Biochemist: The target is a carrier domain-containing protein from Streptomyces.
Target sequence: MNTPEPAPSDTELRSWLRARVAHYAQLDAAAIDTTATLTTYGLDSVYALILCGDIEDHLGLALEPTVAWDHPTIDALAGHLEETLAQTSPSGESR
The starting binder, a 63-residue minibinder, is the first incumbent: SRELFRQILEGRERAVEVVGRLRRAQGAGDVVELARAERDVRELAALLDDLIARYMADRRANQ

Predicted complex (target, then binder):
């Protein structure tokens, strides 16, 4: 009997983002460096904006449409998303 | 300002449509439509680059 992870982690978020970037770039997820800018993989503004919408849908968040420019690597974006999730957490904590 | 934001969201809706065309062409092996969709993505990207840059500059001015 295996117990799944009980809560989302930044590892899961980074893995998800990596898979989405790889999907749009038509690369294997293993080829995506989380420290590289999205433009390294040929993702232009079209894909950056679509990615923003994908993240909103995936996490149930409302985001600035510029989020991928403000935080242009998977690592930076994941960190920002974690902060945003903490602000909107069901725990009710406010920042 | 608010007009730039609206234009960006409208552009994102167009982006979803054009990328949908691209993925459908890819799955169907439709090389001609794939090339058309890729060109349309490139043209839309140039427009969005400008809108995003102006939105970010305007946002900074309104802090």
């Amino acid at each position: 009997m295996n117990t799944p992870e009980p809560a989302p982690s930044d590892t899961e978020l980074r893995s998800w983002l990596r898979a989405r970037v790889a999907h749009y770039a038509q690369l294997d997820a293993a080829a995506i460096d989380t420290t590289a800018t999205l433009t390294t993989y040929g993702l232009d503004s079209v894909y950056a904006l679509i990615l923003c919408g994908d993240i909103e849908d995936h996490l149930g968040l409302a985001l600035e449409p510029t989020v991928a420019w403000d935080h242009p690597t998977i690592d930076a974006l994941a960190g920002h998303l974690e902060e945003t999730l903490a602000q909107t957490s069901p725990s009710g904590e406010s920042r | 300002s608010r007009e730039l934001f609206r234009q960006i969201l409208e552009g994102r809706e167009r982006a979803v449509e054009v990328v949908g065309r691209l993925r459908r062409a890819q799955g169907a092996g439709d090389v001609v439509e794939l090339a058309r969709a890729e060109r349309d993505v490139r043209e839309l990207a140039a427009l969005l680059d400008d809108l995003i840059a102006r939105y970010m500059a305007d946002r900074r001015a309104n802090q």
All structures and binding outcomes discussed here come from a structure prediction model; no assay has measured any of them.

Biochemist: Say we engineer R12->K in helix 1 and L44->S in helix 2 of the binder. Gain, loss, or no real change in binding?

Structural biologist: Loss, and a large one, is predicted, so the incumbent stays. The binder's R12 packs on the target's L49 and forms a salt bridge with its E56; K12 keeps the packing but not the salt bridge. L44 packs on the target's V46, and S44 hardly reaches it. Serine is small and polar, so lost greasy contact probably contributes, but the pair can't be separated.

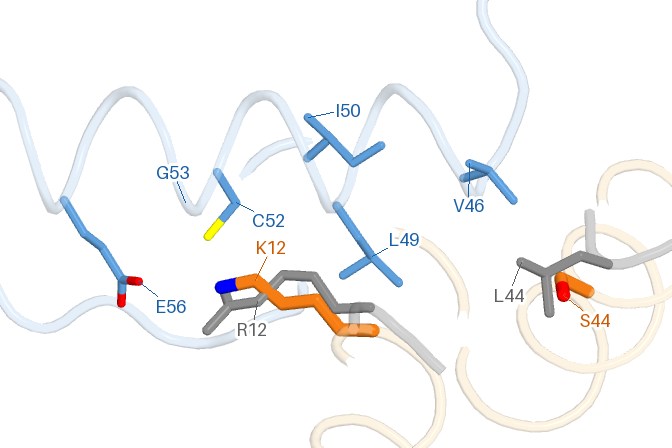
Close-up of R12->K and L44->S with target residues V46, L49 and E56; the old side chains are gray, the new ones orange and the target's residues blue. Only one of the repeated predictions is pictured each time, with dashes for its possible hydrogen bonds; only those that persist from model to model count as bonds in the text.

Biochemist: Is the pair L44->A and I52->L, both in helix 2, harmful or helpful to the complex?

Structural biologist: Harmful, by prediction; the incumbent is kept. A44 nearly loses the target's V46, which L44 covers. I52 packs on the target's T66 and W69, whereas L52 keeps W69, drops T66 and picks up L49. Alanine is probably too short for position 44, though the I52 change may share the blame.

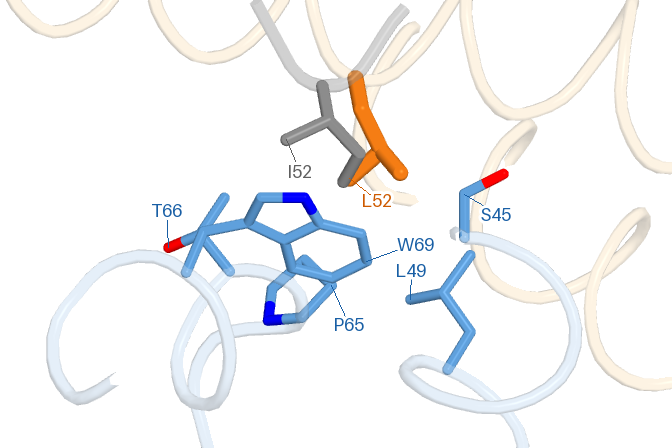
Close-up of I52->L with target residues L49, T66 and W69.

Biochemist: Is binding better after F5->I and A15->M, both in helix 1, or not?

Structural biologist: Not; it is predicted to be much worse, and the incumbent stands. I5 still packs on the target's P65, as F5 does. A15 touches the target's V46 and I50, but M15 keeps only V46. Nearby, the binder's V19 loses I50, V41 loses V46, and R23 loses its H-bond to the target's H23. The larger methionine may disturb a tight spot, although F5->I came with it.

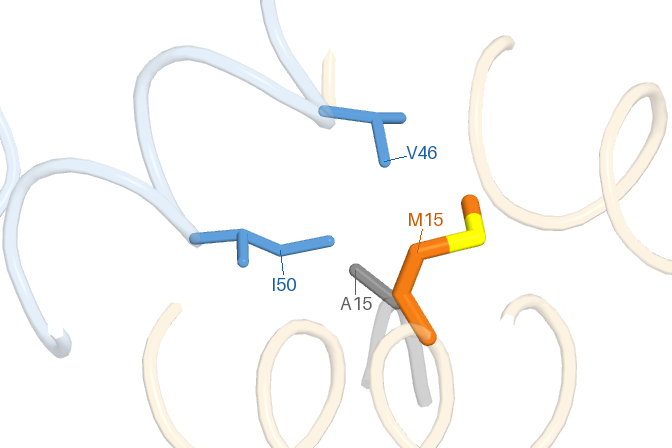
Close-up of A15->M with target residues V46 and I50.

Biochemist: Say we engineer V19->T in helix 1 and Y55->W in helix 2. Gain, loss, or no change?

Structural biologist: A loss is predicted, so neither mutation is carried forward. T19 keeps V19's packing on the target's Y47 and I50. Y55 packs on the target's T66 and H-bonds to its E64; W55 packs on T66 and P65 but gives up that H-bond. The lost polar contact is a plausible cause, as is threonine's extra polarity among greasy neighbours.

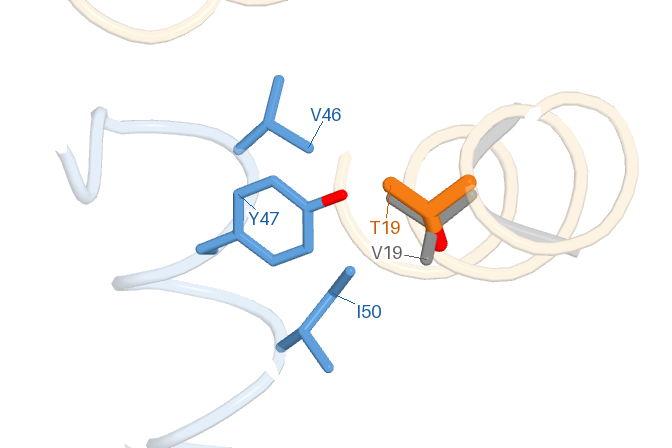
Close-up of V19->T with target residues Y47 and I50.

Biochemist: Are V16->F, in helix 1, and Y55->T, in helix 2, harmful or helpful?

Structural biologist: Harmful, the model predicts, and the incumbent remains. V16 only grazes the target's I50, while F16 packs on it. T55, however, loses the H-bond to the target's E64 and most of the contact with T66. The binder's R23 also loses its H-bond to the target's H23, and I52 loses T66. Threonine is probably too small to replace tyrosine here, but the bulk added at 16 could matter too.

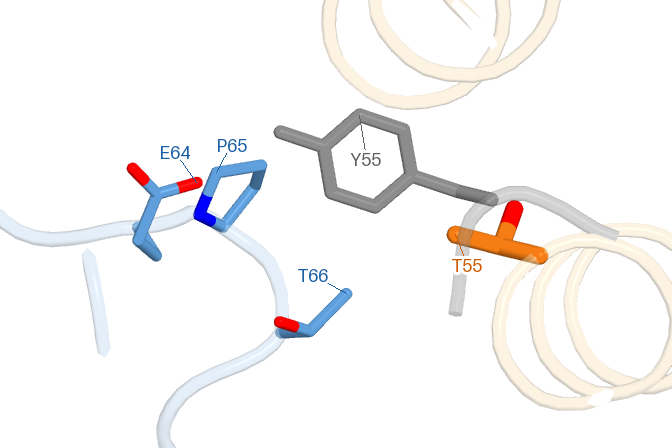
Close-up of Y55->T with target residues E64, P65 and T66.

Biochemist: Is binding better after R12->A in helix 1 and V41->I in helix 2, or not?

Structural biologist: Not better; it is predicted to be about the same, so the incumbent is retained. A12 still packs on the target's L49 but has no charge to pair with E56. I41 packs on the target's V46, just as V41 does. The salt bridge may be worth little, or the isoleucine may make up for its loss; the pair can't tell us which.

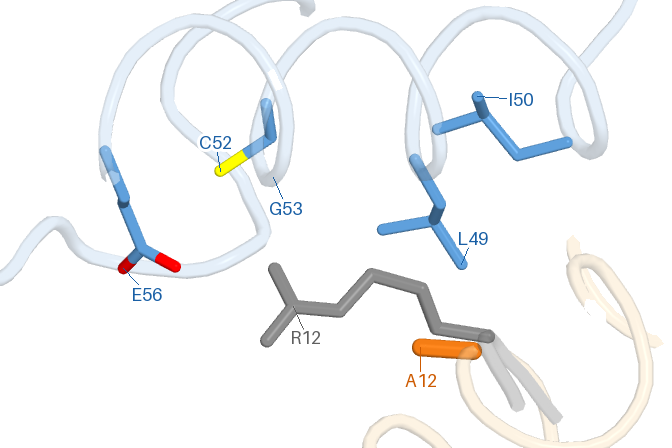
Close-up of R12->A with target residues L49 and E56.

Biochemist: Say L44->N and L48->R go into helix 2. Gain, loss, or no real change?

Structural biologist: Loss, predicted to be large; the incumbent holds. L44 packs on the target's V46, but N44 has no steady contact. L48 packs on the target's S45, V46 and L49, and R48 keeps only L49. Putting polar and charged side chains where two leucines meet a greasy surface probably costs binding, though their shares are unknown.

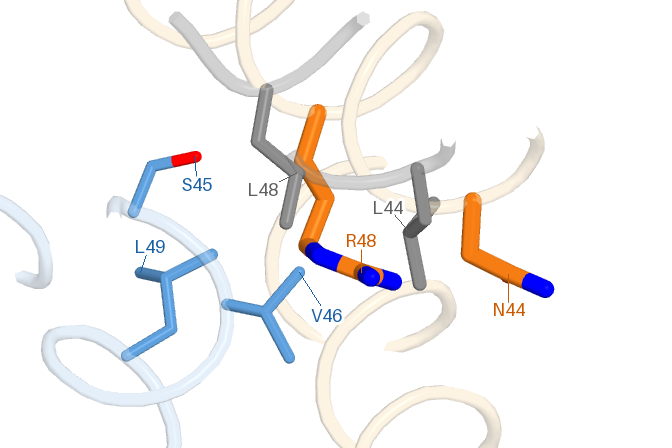
Close-up of L48->R and L44->N with target residues S45, V46 and L49.

Biochemist: Is the combination of A15->T in helix 1 and L48->F in helix 2 harmful or helpful?

Structural biologist: Harmful, and severely so in the prediction. The incumbent is unchanged. T15 keeps A15's contacts with the target's V46 and I50. F48 retains L49 but loses S45 and V46, and the neighbouring L44 loses V46 as well. Phenylalanine's bulk and shape may suit this site poorly, with threonine at 15 a possible contributor.

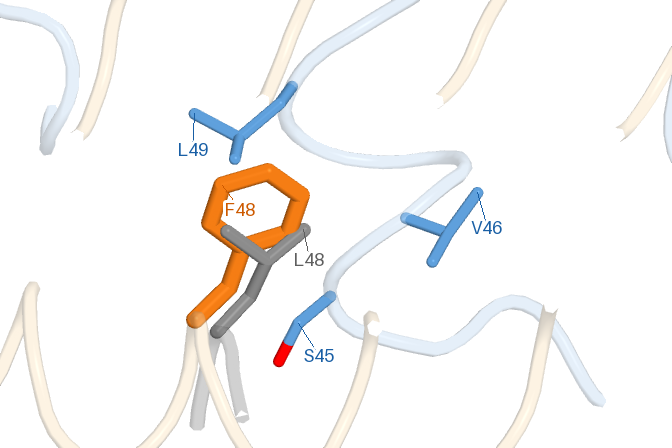
Close-up of L48->F with target residues S45, V46 and L49.

Biochemist: Is binding better after F5->R in helix 1 and A45->N in helix 2, or not?

Structural biologist: Better, yes, by prediction, and this variant becomes the incumbent. R5 still packs on the target's P65 and adds a salt bridge with its E64. A45 packs only on the target's D44; N45 also packs on V46, and its side chain H-bonds to the backbone of S45 and V46. The new polar contacts probably help at both sites, but the gain can't be divided between them.

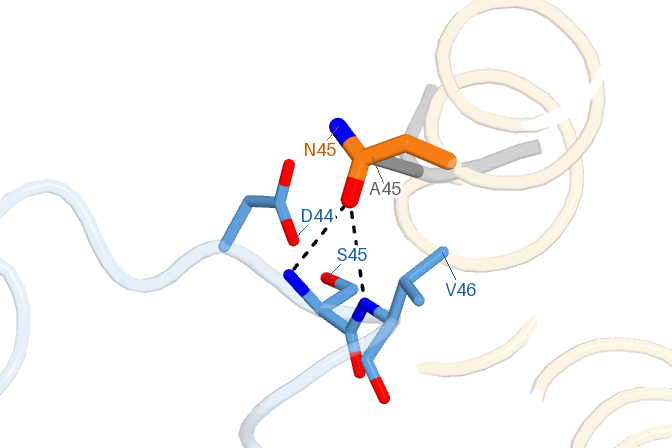
Close-up of A45->N with target residues D44, S45 and V46.

Biochemist: On that new incumbent, say we engineer D49->E and M56->F, both in helix 2. Gain, loss, or no real change?

Structural biologist: No real change is predicted, so the incumbent stays. D49 H-bonds to the target's S45, while E49 scarcely touches it. M56 packs on the target's T66 and W69, and F56 adds D70. The binder's R59 loses its H-bond to T66. Gains and losses may cancel, but the contacts alone don't settle it.

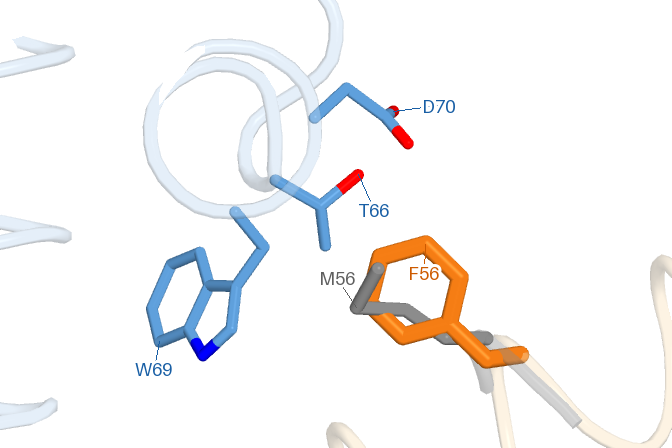
Close-up of M56->F with target residues T66, W69 and D70.

Biochemist: Are A15->I in helix 1 and Y55->F in helix 2 harmful or helpful?

Structural biologist: Harmful, with a large predicted loss; the incumbent stays in place. I15 gains packing on the target's V46 and L49 beside I50, yet the binder's L44 and L48 both lose V46, and V19 loses Y47. F55 still packs on T66 but can't H-bond to E64. The bulkier residue at 15 may displace its neighbours, and the missing hydroxyl at 55 may add to the loss.

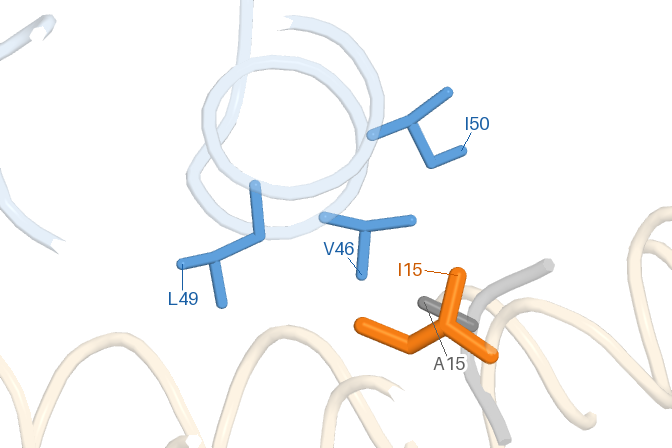
Close-up of A15->I with target residues V46, L49 and I50.

Biochemist: Is binding better after G20->S in helix 1 and N45->P in helix 2, or not?

Structural biologist: It's worse, according to the prediction, and the incumbent is kept. Neither G20 nor S20 has steady contact with the target. P45 still packs on the target's D44 and V46, but the side-chain H-bonds to the backbone of S45 and V46 are gone; only an H-bond from the binder's own backbone to S45 remains. Losing asparagine's polar side chain is the likelier reason, though G20->S isn't ruled out.

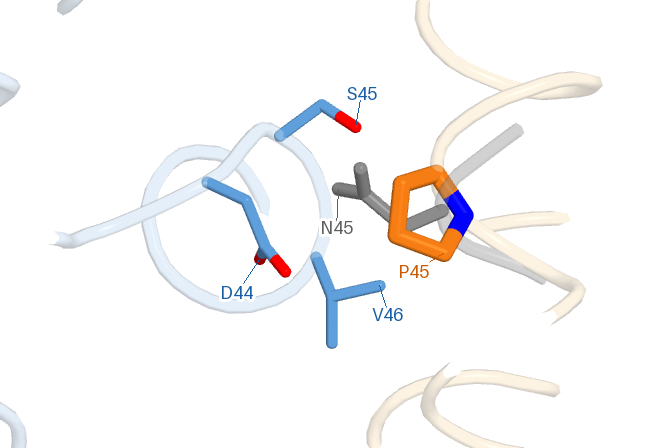
Close-up of N45->P with target residues D44, S45 and V46.

Biochemist: Say L48->A and R59->F go into helix 2. Gain, loss, or no change?

Structural biologist: A loss is predicted; the incumbent carries on. L48 packs on the target's V46 and L49, while A48 just brushes S45 and L49. R59 H-bonds to the target's T66 and forms a salt bridge with D70; F59 has no steady contact. Lost greasy surface and lost charge pairing could each contribute.

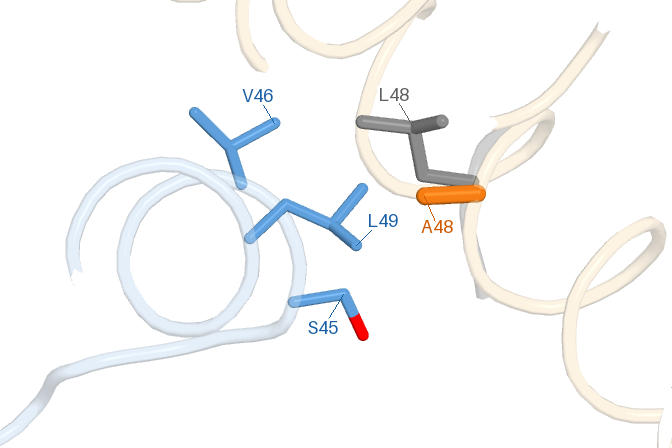
Close-up of L48->A with target residues S45, V46 and L49.

Biochemist: Are V41->H and M56->L, both in helix 2, harmful or helpful?

Structural biologist: Helpful, the model predicts, and this variant is the new incumbent. V41 barely meets the target's V46. H41 packs on D44, V46 and Y47 and H-bonds to D44. L56 keeps M56's packing on T66 and W69. The histidine's added contacts are the more visible change, but M56->L may also contribute.

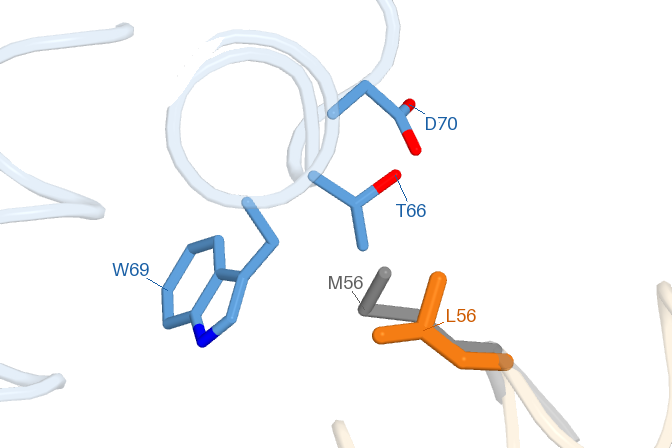
Close-up of M56->L with target residues T66 and W69.

Biochemist: Is binding better after Y55->F and L56->Y, again in helix 2, or not?

Structural biologist: Not; a loss is predicted, and the incumbent stays. F55 keeps the packing on the target's T66 but loses the H-bond to E64. Y56 retains T66 and W69, packs on D70 and H-bonds to it. The binder's L9 loses P65. More contacts at 56 evidently don't rescue the pair; the lost H-bond at 55 may be part of the reason.

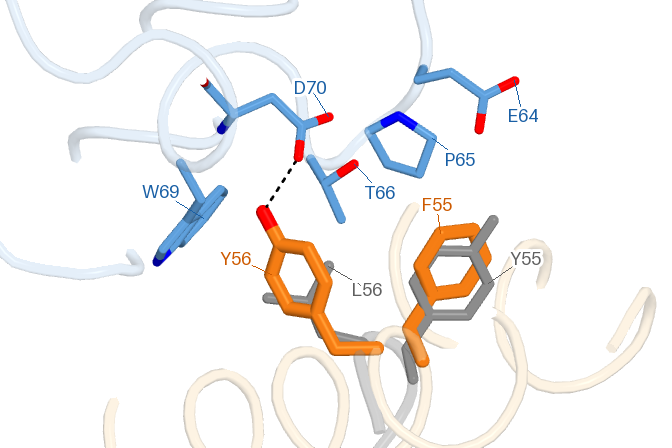
Close-up of L56->Y and Y55->F with target residues E64, T66, W69 and D70.

Biochemist: Say we engineer H41->S and N45->K into helix 2. Gain, loss, or no real change?

Structural biologist: Loss, by prediction, so the incumbent is retained. S41 hardly touches the target's V46, giving up H41's H-bond to D44 and its packing on D44 and Y47. K45 packs on D44 but loses V46 and the H-bonds to the backbone of S45 and V46. Serine is probably too small to replace histidine's contacts, and lysine doesn't reproduce asparagine's.

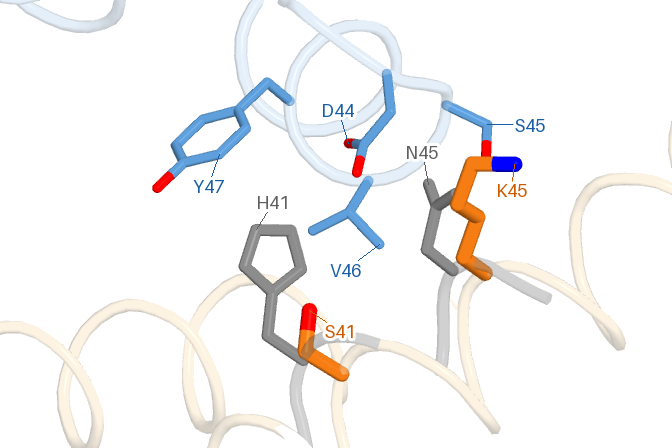
Close-up of N45->K and H41->S with target residues D44, S45, V46 and Y47.

Biochemist: Which design comes out on top?

Structural biologist: The predicted best carries F5->R, A45->N, V41->H and M56->L, and its modelled interface is confident.
Final binder sequence: SRELRRQILEGRERAVEVVGRLRRAQGAGDVVELARAERDHRELNALLDDLIARYLADRRANQ

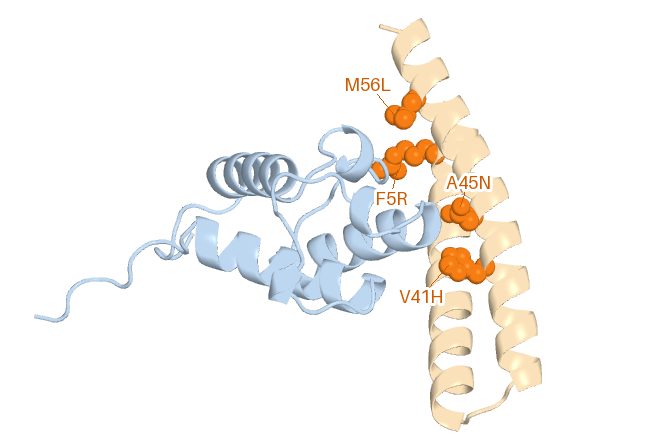
The whole final complex, with the target pale blue, the binder pale orange and the side chains that differ from the start shown as orange spheres.

Biochemist: So what does this target want from a binder?

Structural biologist: The predictions favor a greasy centre with polar contacts around it. Facing the target's V46, L49 and I50, they favor leucine at 44 and 48 and small alanine at 15. Every replacement tried at these three positions falls in a losing pair, so avoid polar, charged or shortened side chains at 44 and 48, and extra bulk at 15.

Near the target's D44 and S45, they favor H41 and N45, whose side chains add H-bonds. Toward E64, P65 and T66, R5 offers charge pairing and Y55 combines an aromatic ring with a hydroxyl; tryptophan, threonine and phenylalanine at 55 all appear in losing pairs. I52 and L56 supply greasy contact with W69, and R59 pairs with D70.

Some doubt remains. Every variant changes two positions, so no single mutation is proven responsible. The R12 salt bridge with E56 looks dispensable in one pair, and D49's H-bond to S45 in another, though a partner mutation could be hiding a cost in either case.